Target, AsnC family protein from *Paracoccus*: MRPVFVQFRCVPGQTYAVADAIYEREIVSELYSTSGDYDLMAKVYIPEDEDVGHYLSENLFGIDGIMRTLTTMTFKAF
Starting nanobody, numbered sequentially along the chain: DVQLVESGGGLVQPGGSLRLSCAASESSIEHHVMAWYRQGPGEQRELVAVIRGFDRTKYADSVKGRFTISRDNAKNMVYLLMSNLRPEDTAVYYCNRRFEEPWGQGTQVTVSS

Predicted structure:
């Protein structure tokens, strides 16, 4: 499995509910609340043979309360 | 580096109890999904219990009702309370952040008469 980072902008007042729903999908190893343009940041693990966009849409992006997302692909850990 | 050290294993009779501990020494585990795994002789490592944000937990069917995962974020500790132990629970037990490597040395649990 390979990690990607996903940031979530949530409907005001729904950030905790969205966070709990993200955890329930059981593909996340870390989840943080953040300041700035987004409310949450997750480290998400994706099977090596899955399309990233499709996998995230099937497993995460259907959660009620998400307004927008930003997915950051990773290549090399230093 | 985050280093995770498992402890609390030992020899115990069937029906007995043990509490395993997992200490993280370098950074907070508060934002991590934490898990206990076990590996019996000649077997693949299997997931036993998970604890995630909001202190919600999930268990493998083989241990449900007998094992309890918990954590203390202030002490950077994860625990596995094992009750009503059976010979089938004999394994090396590992603690880790869900989906991540590397693995610690683990702690041996042996359930035998």
């Amino acid at each position: 499995m390979r990690p990607v980072f996903v940031q979530f902008r949530c409907v005001p007042g729904q950030t905790y509910a969205v966070a709990d729903a993200i955890y329930e999908r059981e593909i996340v190893s870390e989840l943080y609340s953040t300041s700035g343009d987004y409310d949450l940041m997750a480290k998400v693990y994706i099977p090596e043979d899955e399309d990233v966009g499709h996998y995230l849409s099937e497993n995460l992006f259907g959660i009620d309360g998400i307004m927008r997302t930003l997915t950051t692909m990773t290549f090399k850990a230093f | 580096d985050v280093q995770l050290v498992e402890s609390g294993g030992g020899l115990v009779q069937p029906g007995g109890s043990l509490r395993l501990s997992c200490a993280a020494s370098e950074s907070s585990i508060e934002h991590h999904v934490m898990a206990w795994y076990r590996q019996g002789p000649g077997e693949q490592r299997e997931l036993v219990a998970v604890i995630r944000g909001f202190d919600r937990t999930k268990y493998a069917d083989s241990v449900k009702g007998r094992f309890t995962i918990s954590r203390d974020n202030a002490k950077n500790m994860v625990y596995l309370l094992m009750s009503n132990l059976r010979p089938e629970d004999t394994a090396v037990y590992y603690c880790n952040r869900r989906f991540e490597e590397p693995w610690g040395q683990g702690t041996q649990v042996t359930v035998s008469s």
None of these binders has been made or tested; the structures and the binding effects alike are computed.

The first mutant, with arginine in place of Lys58, is predicted to grip the target about as tightly as the starting design. Residue 58 is in CDR2. Lysine there forms salt bridges with the target's Glu24 and Glu26 and packs on Glu26; arginine keeps the packing and the Glu26 salt bridge but loses the one to Glu24. Both side chains are positively charged, which probably explains why this acidic patch accepts either. The starting design remains the best design so far.

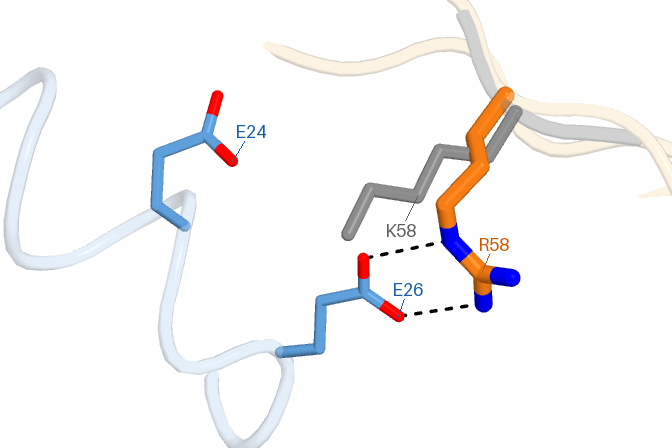
Close-up of arginine in place of Lys58, with the old side chain gray, the new one orange and the target's Glu24 and Glu26 blue. Only one of the repeated predictions is pictured each time, with dashes for its possible hydrogen bonds; some don't hold up in repeat predictions, and the text doesn't count them.

The next mutant has serine in place of Gly53, and the mutation is expected to make the binder far less sticky toward the target. Gly53, also in CDR2, only grazes the target's Tyr23. Serine packs on that tyrosine and hydrogen-bonds to it, yet contacts disappear nearby: His31's backbone hydrogen bond with the target's Leu31, Arg52's packing on Glu24 and Phe54's packing on Ala19. The likely reason is size, since even a small side chain seems to cost more here than its own contacts repay. Gly53 stays.

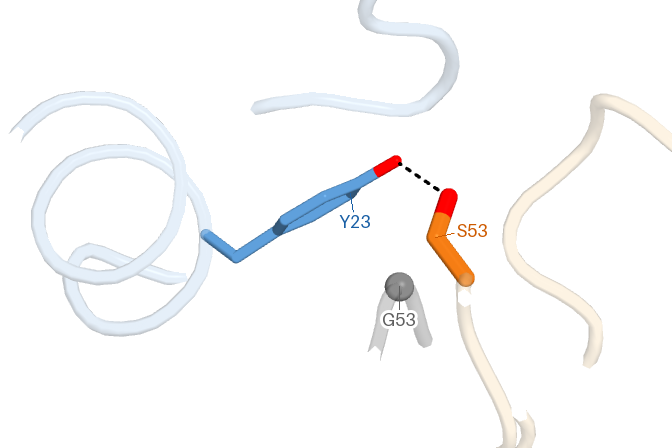
Close-up of serine in place of Gly53, with the target's Tyr23.

The same position now takes histidine in place of Gly53, a mutant predicted to fall far short of the best design so far in binding the target. The model gives no reliable placement for the new side chain, so contacts cannot explain the drop. Histidine is much bulkier than glycine, and crowding against the target is a reasonable suspicion. Glycine is kept again.

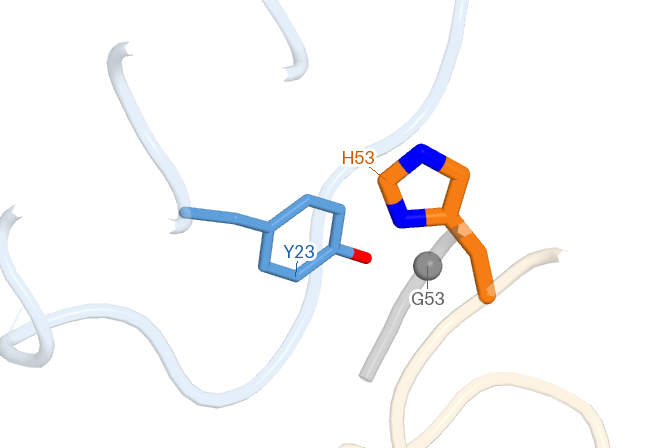
Close-up of histidine in place of Gly53, with the target's Tyr23.

Three mutations come together next: asparagine in place of His31, leucine in place of Gly53 and leucine in place of Phe54. With them, the binder is predicted to bind the target far less tightly. In the best design so far, His31 in CDR1 packs on the target's Tyr32 and pairs backbone to backbone with Leu31, while Phe54 packs on Tyr16, Ala19, Asp20 and Tyr23. None of the three replacements is placed dependably, so the loss cannot be divided among them. All three are dropped.

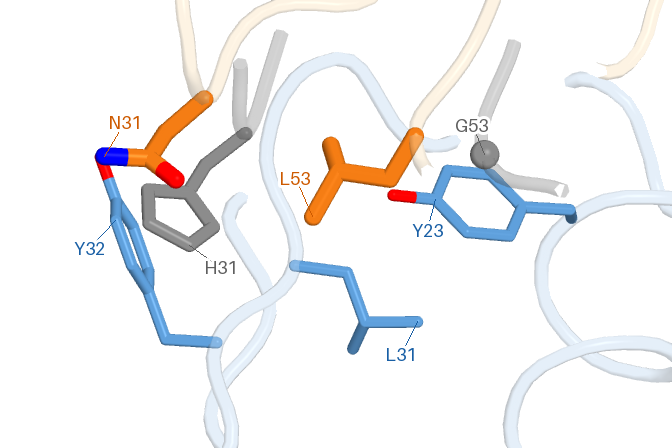
Close-up of asparagine in place of His31 and leucine in place of Gly53, with the target's Tyr23, Leu31 and Tyr32.

Another triple mutant carries phenylalanine in place of His31, tyrosine in place of His32 and lysine in place of Arg56, and it is predicted to grip the target more tightly. Phe31 keeps the backbone hydrogen bond with the target's Leu31 and the packing on Tyr32. Tyr32 of the binder still packs on the target's Glu30, though His32's hydrogen bond to that residue is gone. Lys56 preserves Arg56's salt bridge with Asp20, as its positive charge would allow. Val33 also gains packing on Val28. The contacts do not show which mutation helps, but all three carry forward in the new best design so far.

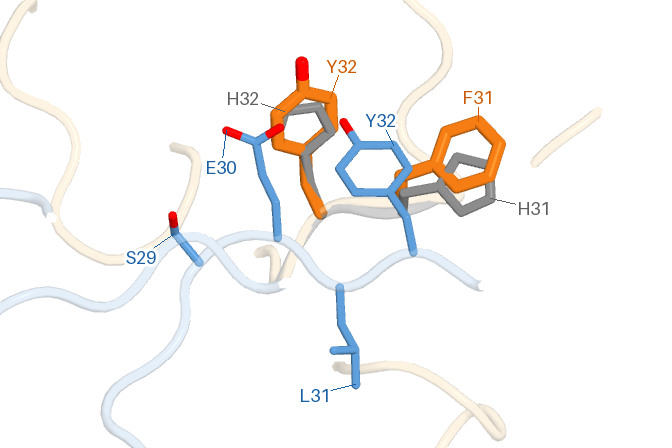
Close-up of phenylalanine in place of His31 and tyrosine in place of His32, with the target's Ser29, Glu30, Leu31 and Tyr32.

With tyrosine in place of Phe54, the binder is predicted to be less sticky toward the target. Phe54 rests against the target's helix, packing on Tyr16, Ala19, Asp20 and Tyr23. Tyrosine keeps only a marginal touch on Tyr16, and Val33 loses its packing on Val28. Both rings are aromatic, so the added polar hydroxyl is the likely difference: it seems to suit this packed site poorly. Phe54 stays.

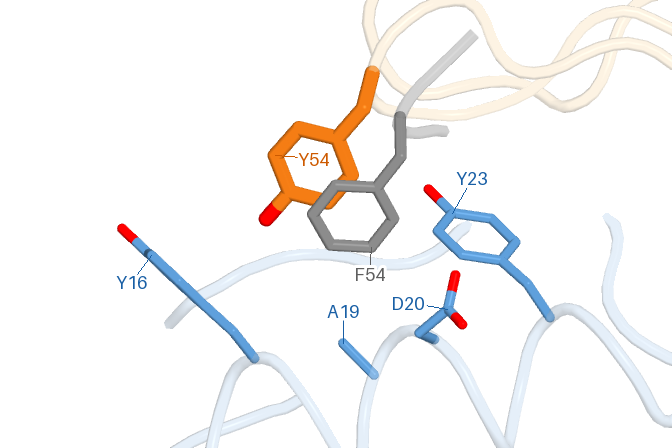
Close-up of tyrosine in place of Phe54, with the target's Tyr16, Ala19, Asp20 and Tyr23.

Next come methionine in place of Val33, asparagine in place of Lys58 and tryptophan in place of Glu100, a mutant predicted to perform far worse than the best design so far in binding the target. Val33 packs on the target's Tyr23, Val28 and Ser29 and shares a backbone hydrogen bond with Ser29. Lys58 holds its two glutamates, and Glu100 in CDR3 has a salt bridge with Lys43 and a hydrogen bond to Tyr45. Two of the mutations remove charges that are paired with the target, which may contribute, but no new side chain is confidently placed and the effects stay tangled. None is retained.

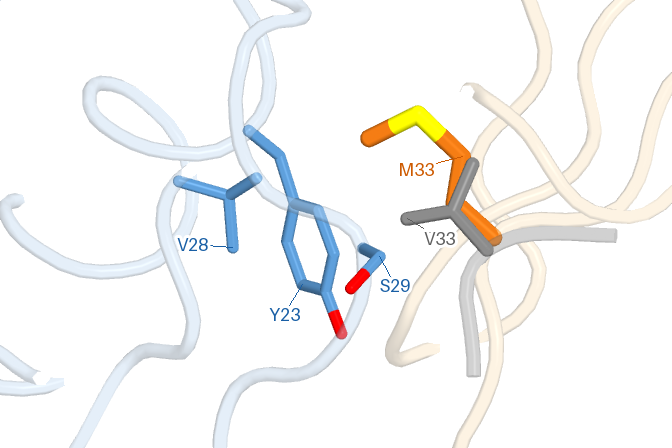
Close-up of methionine in place of Val33, with the target's Tyr23, Val28 and Ser29.

Arginine in place of Lys58 returns, now in the improved background, and this mutant is predicted to bind the target about as tightly as the best design so far. The contacts change as they did before: the salt bridge with the target's Glu26 and the packing on it persist, while the Glu24 salt bridge goes. Keeping the positive charge again appears to be enough. Lys58 remains.

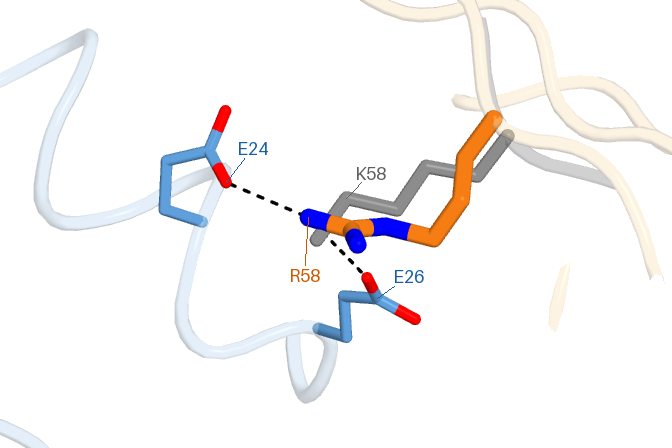
Close-up of arginine in place of Lys58, with the target's Glu24 and Glu26.

The mutant with proline in place of Gly53 is predicted to grip the target far less tightly. Proline packs on the target's Tyr23, and Lys56 gains a salt bridge with Glu24. Against that, Phe31 loses its backbone hydrogen bond with Leu31, Val33 its packing on Val28 and Arg52 its packing on Glu24. Proline is bulkier and more rigid than glycine, so it probably disturbs the neighboring contacts. Gly53 is kept.

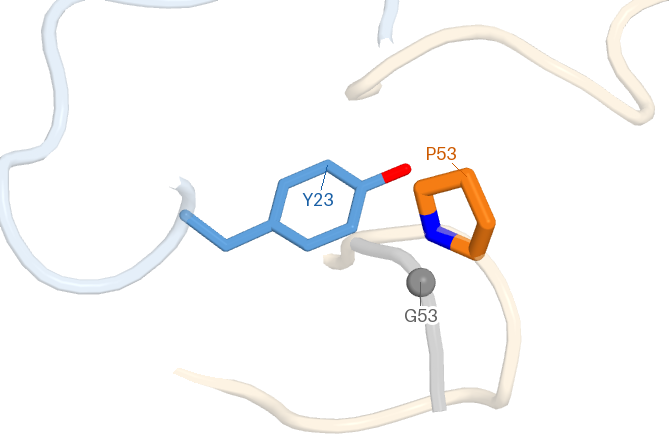
Close-up of proline in place of Gly53, with the target's Tyr23.

With histidine in place of Val33, tyrosine in place of Arg52 and threonine in place of Arg98, the binder is expected to be far less sticky toward the target. Arg52 matters on paper: it forms salt bridges with the target's Asp20 and Glu24 and packs on Tyr23 and Glu24. Tyrosine cannot replace that positive charge, a plausible part of the loss. Arg98 has only slight contact with Ser29 and Tyr45. The new side chains have no trustworthy positions, so the blame cannot be shared out. All three mutations are set aside.

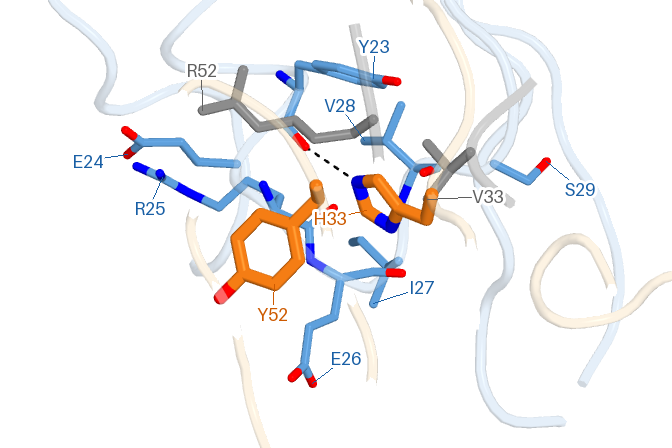
Close-up of histidine in place of Val33 and tyrosine in place of Arg52, with target residues including Tyr23, Glu24, Val28 and Ser29.

The following mutant combines lysine in place of Phe31, serine in place of Gly53 and lysine in place of Phe99, and it is predicted to do far worse than the best design so far in binding the target. Phe99, in CDR3, packs on the target's Met1, Glu26, Ile27, Val28 and Tyr45. A charged lysine is a poor substitute for an aromatic ring in that largely greasy setting. Still, serine at 53 has already scored badly alone, and the model is unsure of all three placements. The best design so far is unchanged.

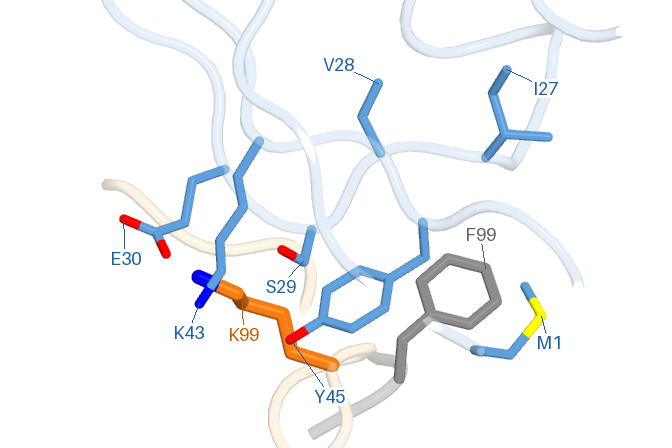
Close-up of lysine in place of Phe99, laid onto the earlier design's pose, with target residues including Met1, Ile27, Val28 and Tyr45.

With leucine in place of Gly53 as the only mutation, the binder is predicted to bind the target far less tightly. Glycine merely brushes the target's Tyr23, and leucine has no dependable modelled position, so the contacts offer no explanation. Its bulk is again the simplest suspect. Glycine remains.

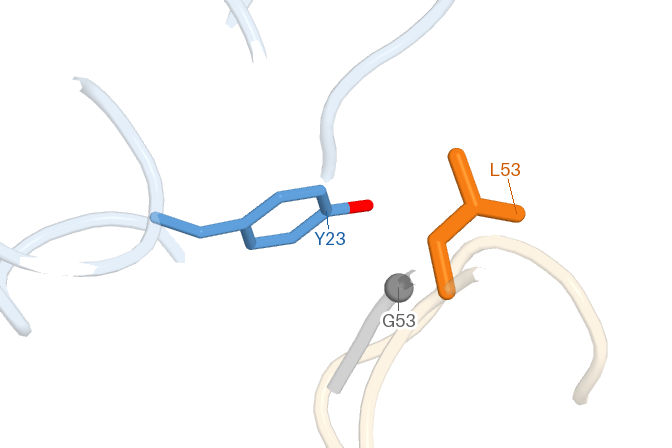
Close-up of leucine in place of Gly53, with the target's Tyr23.

The mutant with histidine in place of Phe31 is predicted to grip the target more tightly. The backbone hydrogen bond with the target's Leu31 and the packing on Tyr32 both survive, and the histidine side chain adds a hydrogen bond to the backbone of Leu31. Phenylalanine has no polar group with which to do this, which probably accounts for the gain. His31 carries forward beside Tyr32 and Lys56, making a new best design so far.

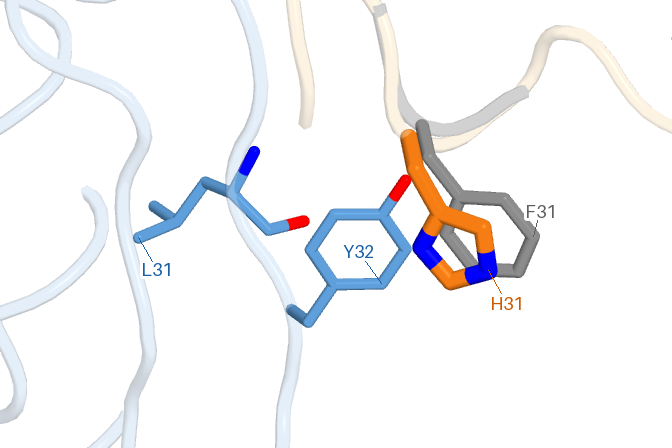
Close-up of histidine in place of Phe31, with the target's Leu31 and Tyr32.

Now phenylalanine in place of Tyr32, threonine in place of Gly53 and proline in place of Phe54 are combined, and the binder is predicted to become far less sticky toward the target. Phe32 still packs on the target's Glu30, and Thr53 scarcely meets Tyr23, but Pro54 has no steady contact where Phe54 packed on Ala19, Asp20 and Tyr23. His31 loses both hydrogen bonds with Leu31, and Arg52 its packing on Glu24; a new salt bridge from Lys56 to Glu24 does not make up for this. Losing the aromatic ring at 54 is a likely contributor, though not an isolated one. The trio is rejected.

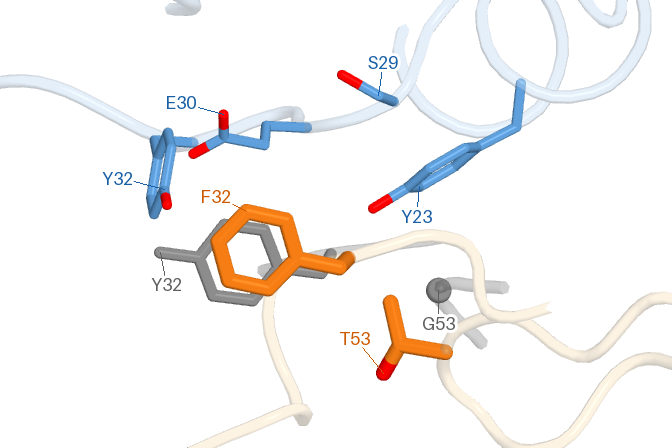
Close-up of phenylalanine in place of Tyr32 and threonine in place of Gly53, with the target's Tyr23, Ser29, Glu30 and Tyr32.

Tryptophan in place of His31 gives a mutant predicted to fall behind the best design so far in binding the target. Tryptophan still packs on the target's Tyr32, but both hydrogen bonds with Leu31 vanish, the backbone one and the side chain one. Its larger ring probably fits less well beside this strand. His31 stays.

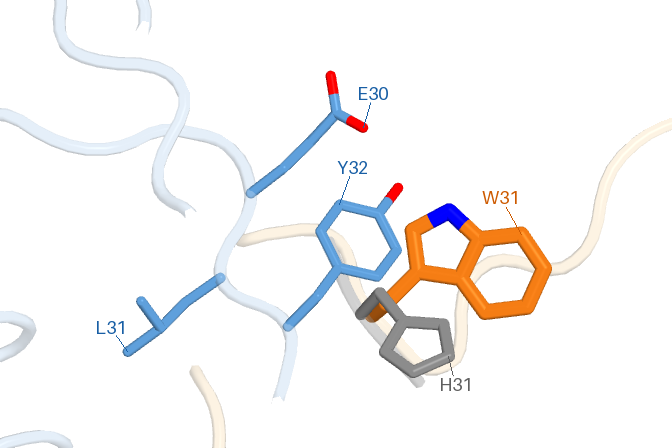
Close-up of tryptophan in place of His31, with the target's Glu30, Leu31 and Tyr32.

With leucine in place of Phe99, the binder is predicted to bind the target less tightly. Leucine still packs on the target's Ile27, Val28 and Tyr45 but loses Met1. Elsewhere, Glu100 gains packing on Ser29 while Arg52 loses its packing on Glu24. Leucine is greasy but smaller than phenylalanine and not aromatic, so it probably covers this surface less fully. Phe99 is kept.

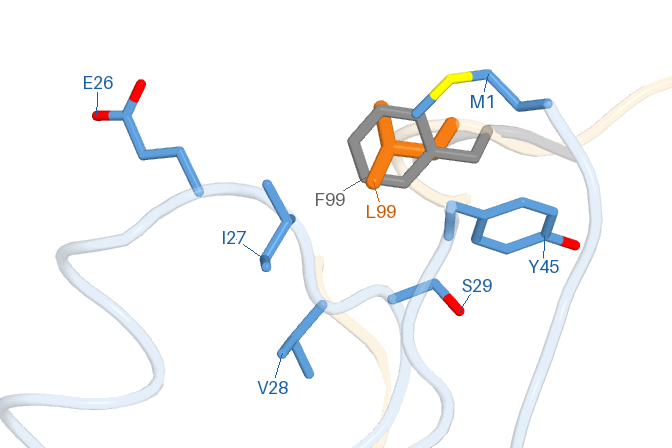
Close-up of leucine in place of Phe99, with target residues including Met1, Ile27, Val28 and Tyr45.

The overall best is therefore the design with His31, Tyr32 and Lys56. It differs from the start only by tyrosine in place of His32 and lysine in place of Arg56, and is predicted to bind better, with moderate confidence in its modelled interface.
Final design: DVQLVESGGGLVQPGGSLRLSCAASESSIEHYVMAWYRQGPGEQRELVAVIRGFDKTKYADSVKGRFTISRDNAKNMVYLLMSNLRPEDTAVYYCNRRFEEPWGQGTQVTVSS

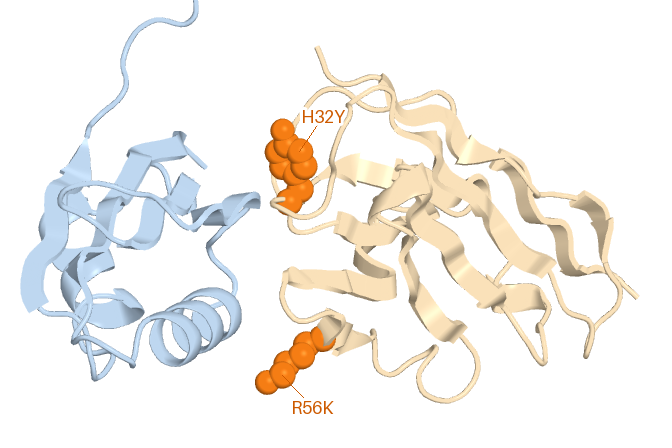
The whole final complex, with the target pale blue, the binder pale orange and the side chains that differ from the start shown as orange spheres.

For this target, the predictions favor positive charge in CDR2 facing the acidic residues Asp20, Glu24 and Glu26. Lysine and arginine are interchangeable at 58; Arg52 and Lys56 make similar salt bridges, but neither has been tested by a mutation on its own. Position 53 should stay glycine: serine, histidine, proline and leucine each do far worse alone, even when they gain contact with Tyr23. Positions 54 and 99 want phenylalanine, since tyrosine at 54 and leucine at 99 each weaken predicted binding. At 31, histidine beats phenylalanine and tryptophan, apparently through its hydrogen bonding with Leu31. Tyr32 and Lys56 belong to the best design, but their separate contributions are unknown. Val33 and Glu100 make contacts worth keeping, the latter by pairing with Lys43 despite sitting near the like-charged Glu30; their replacements fail only in combinations, so that advice is more tentative. Above all, avoid bulk at 53 and the loss of the aromatic rings at 54 and 99.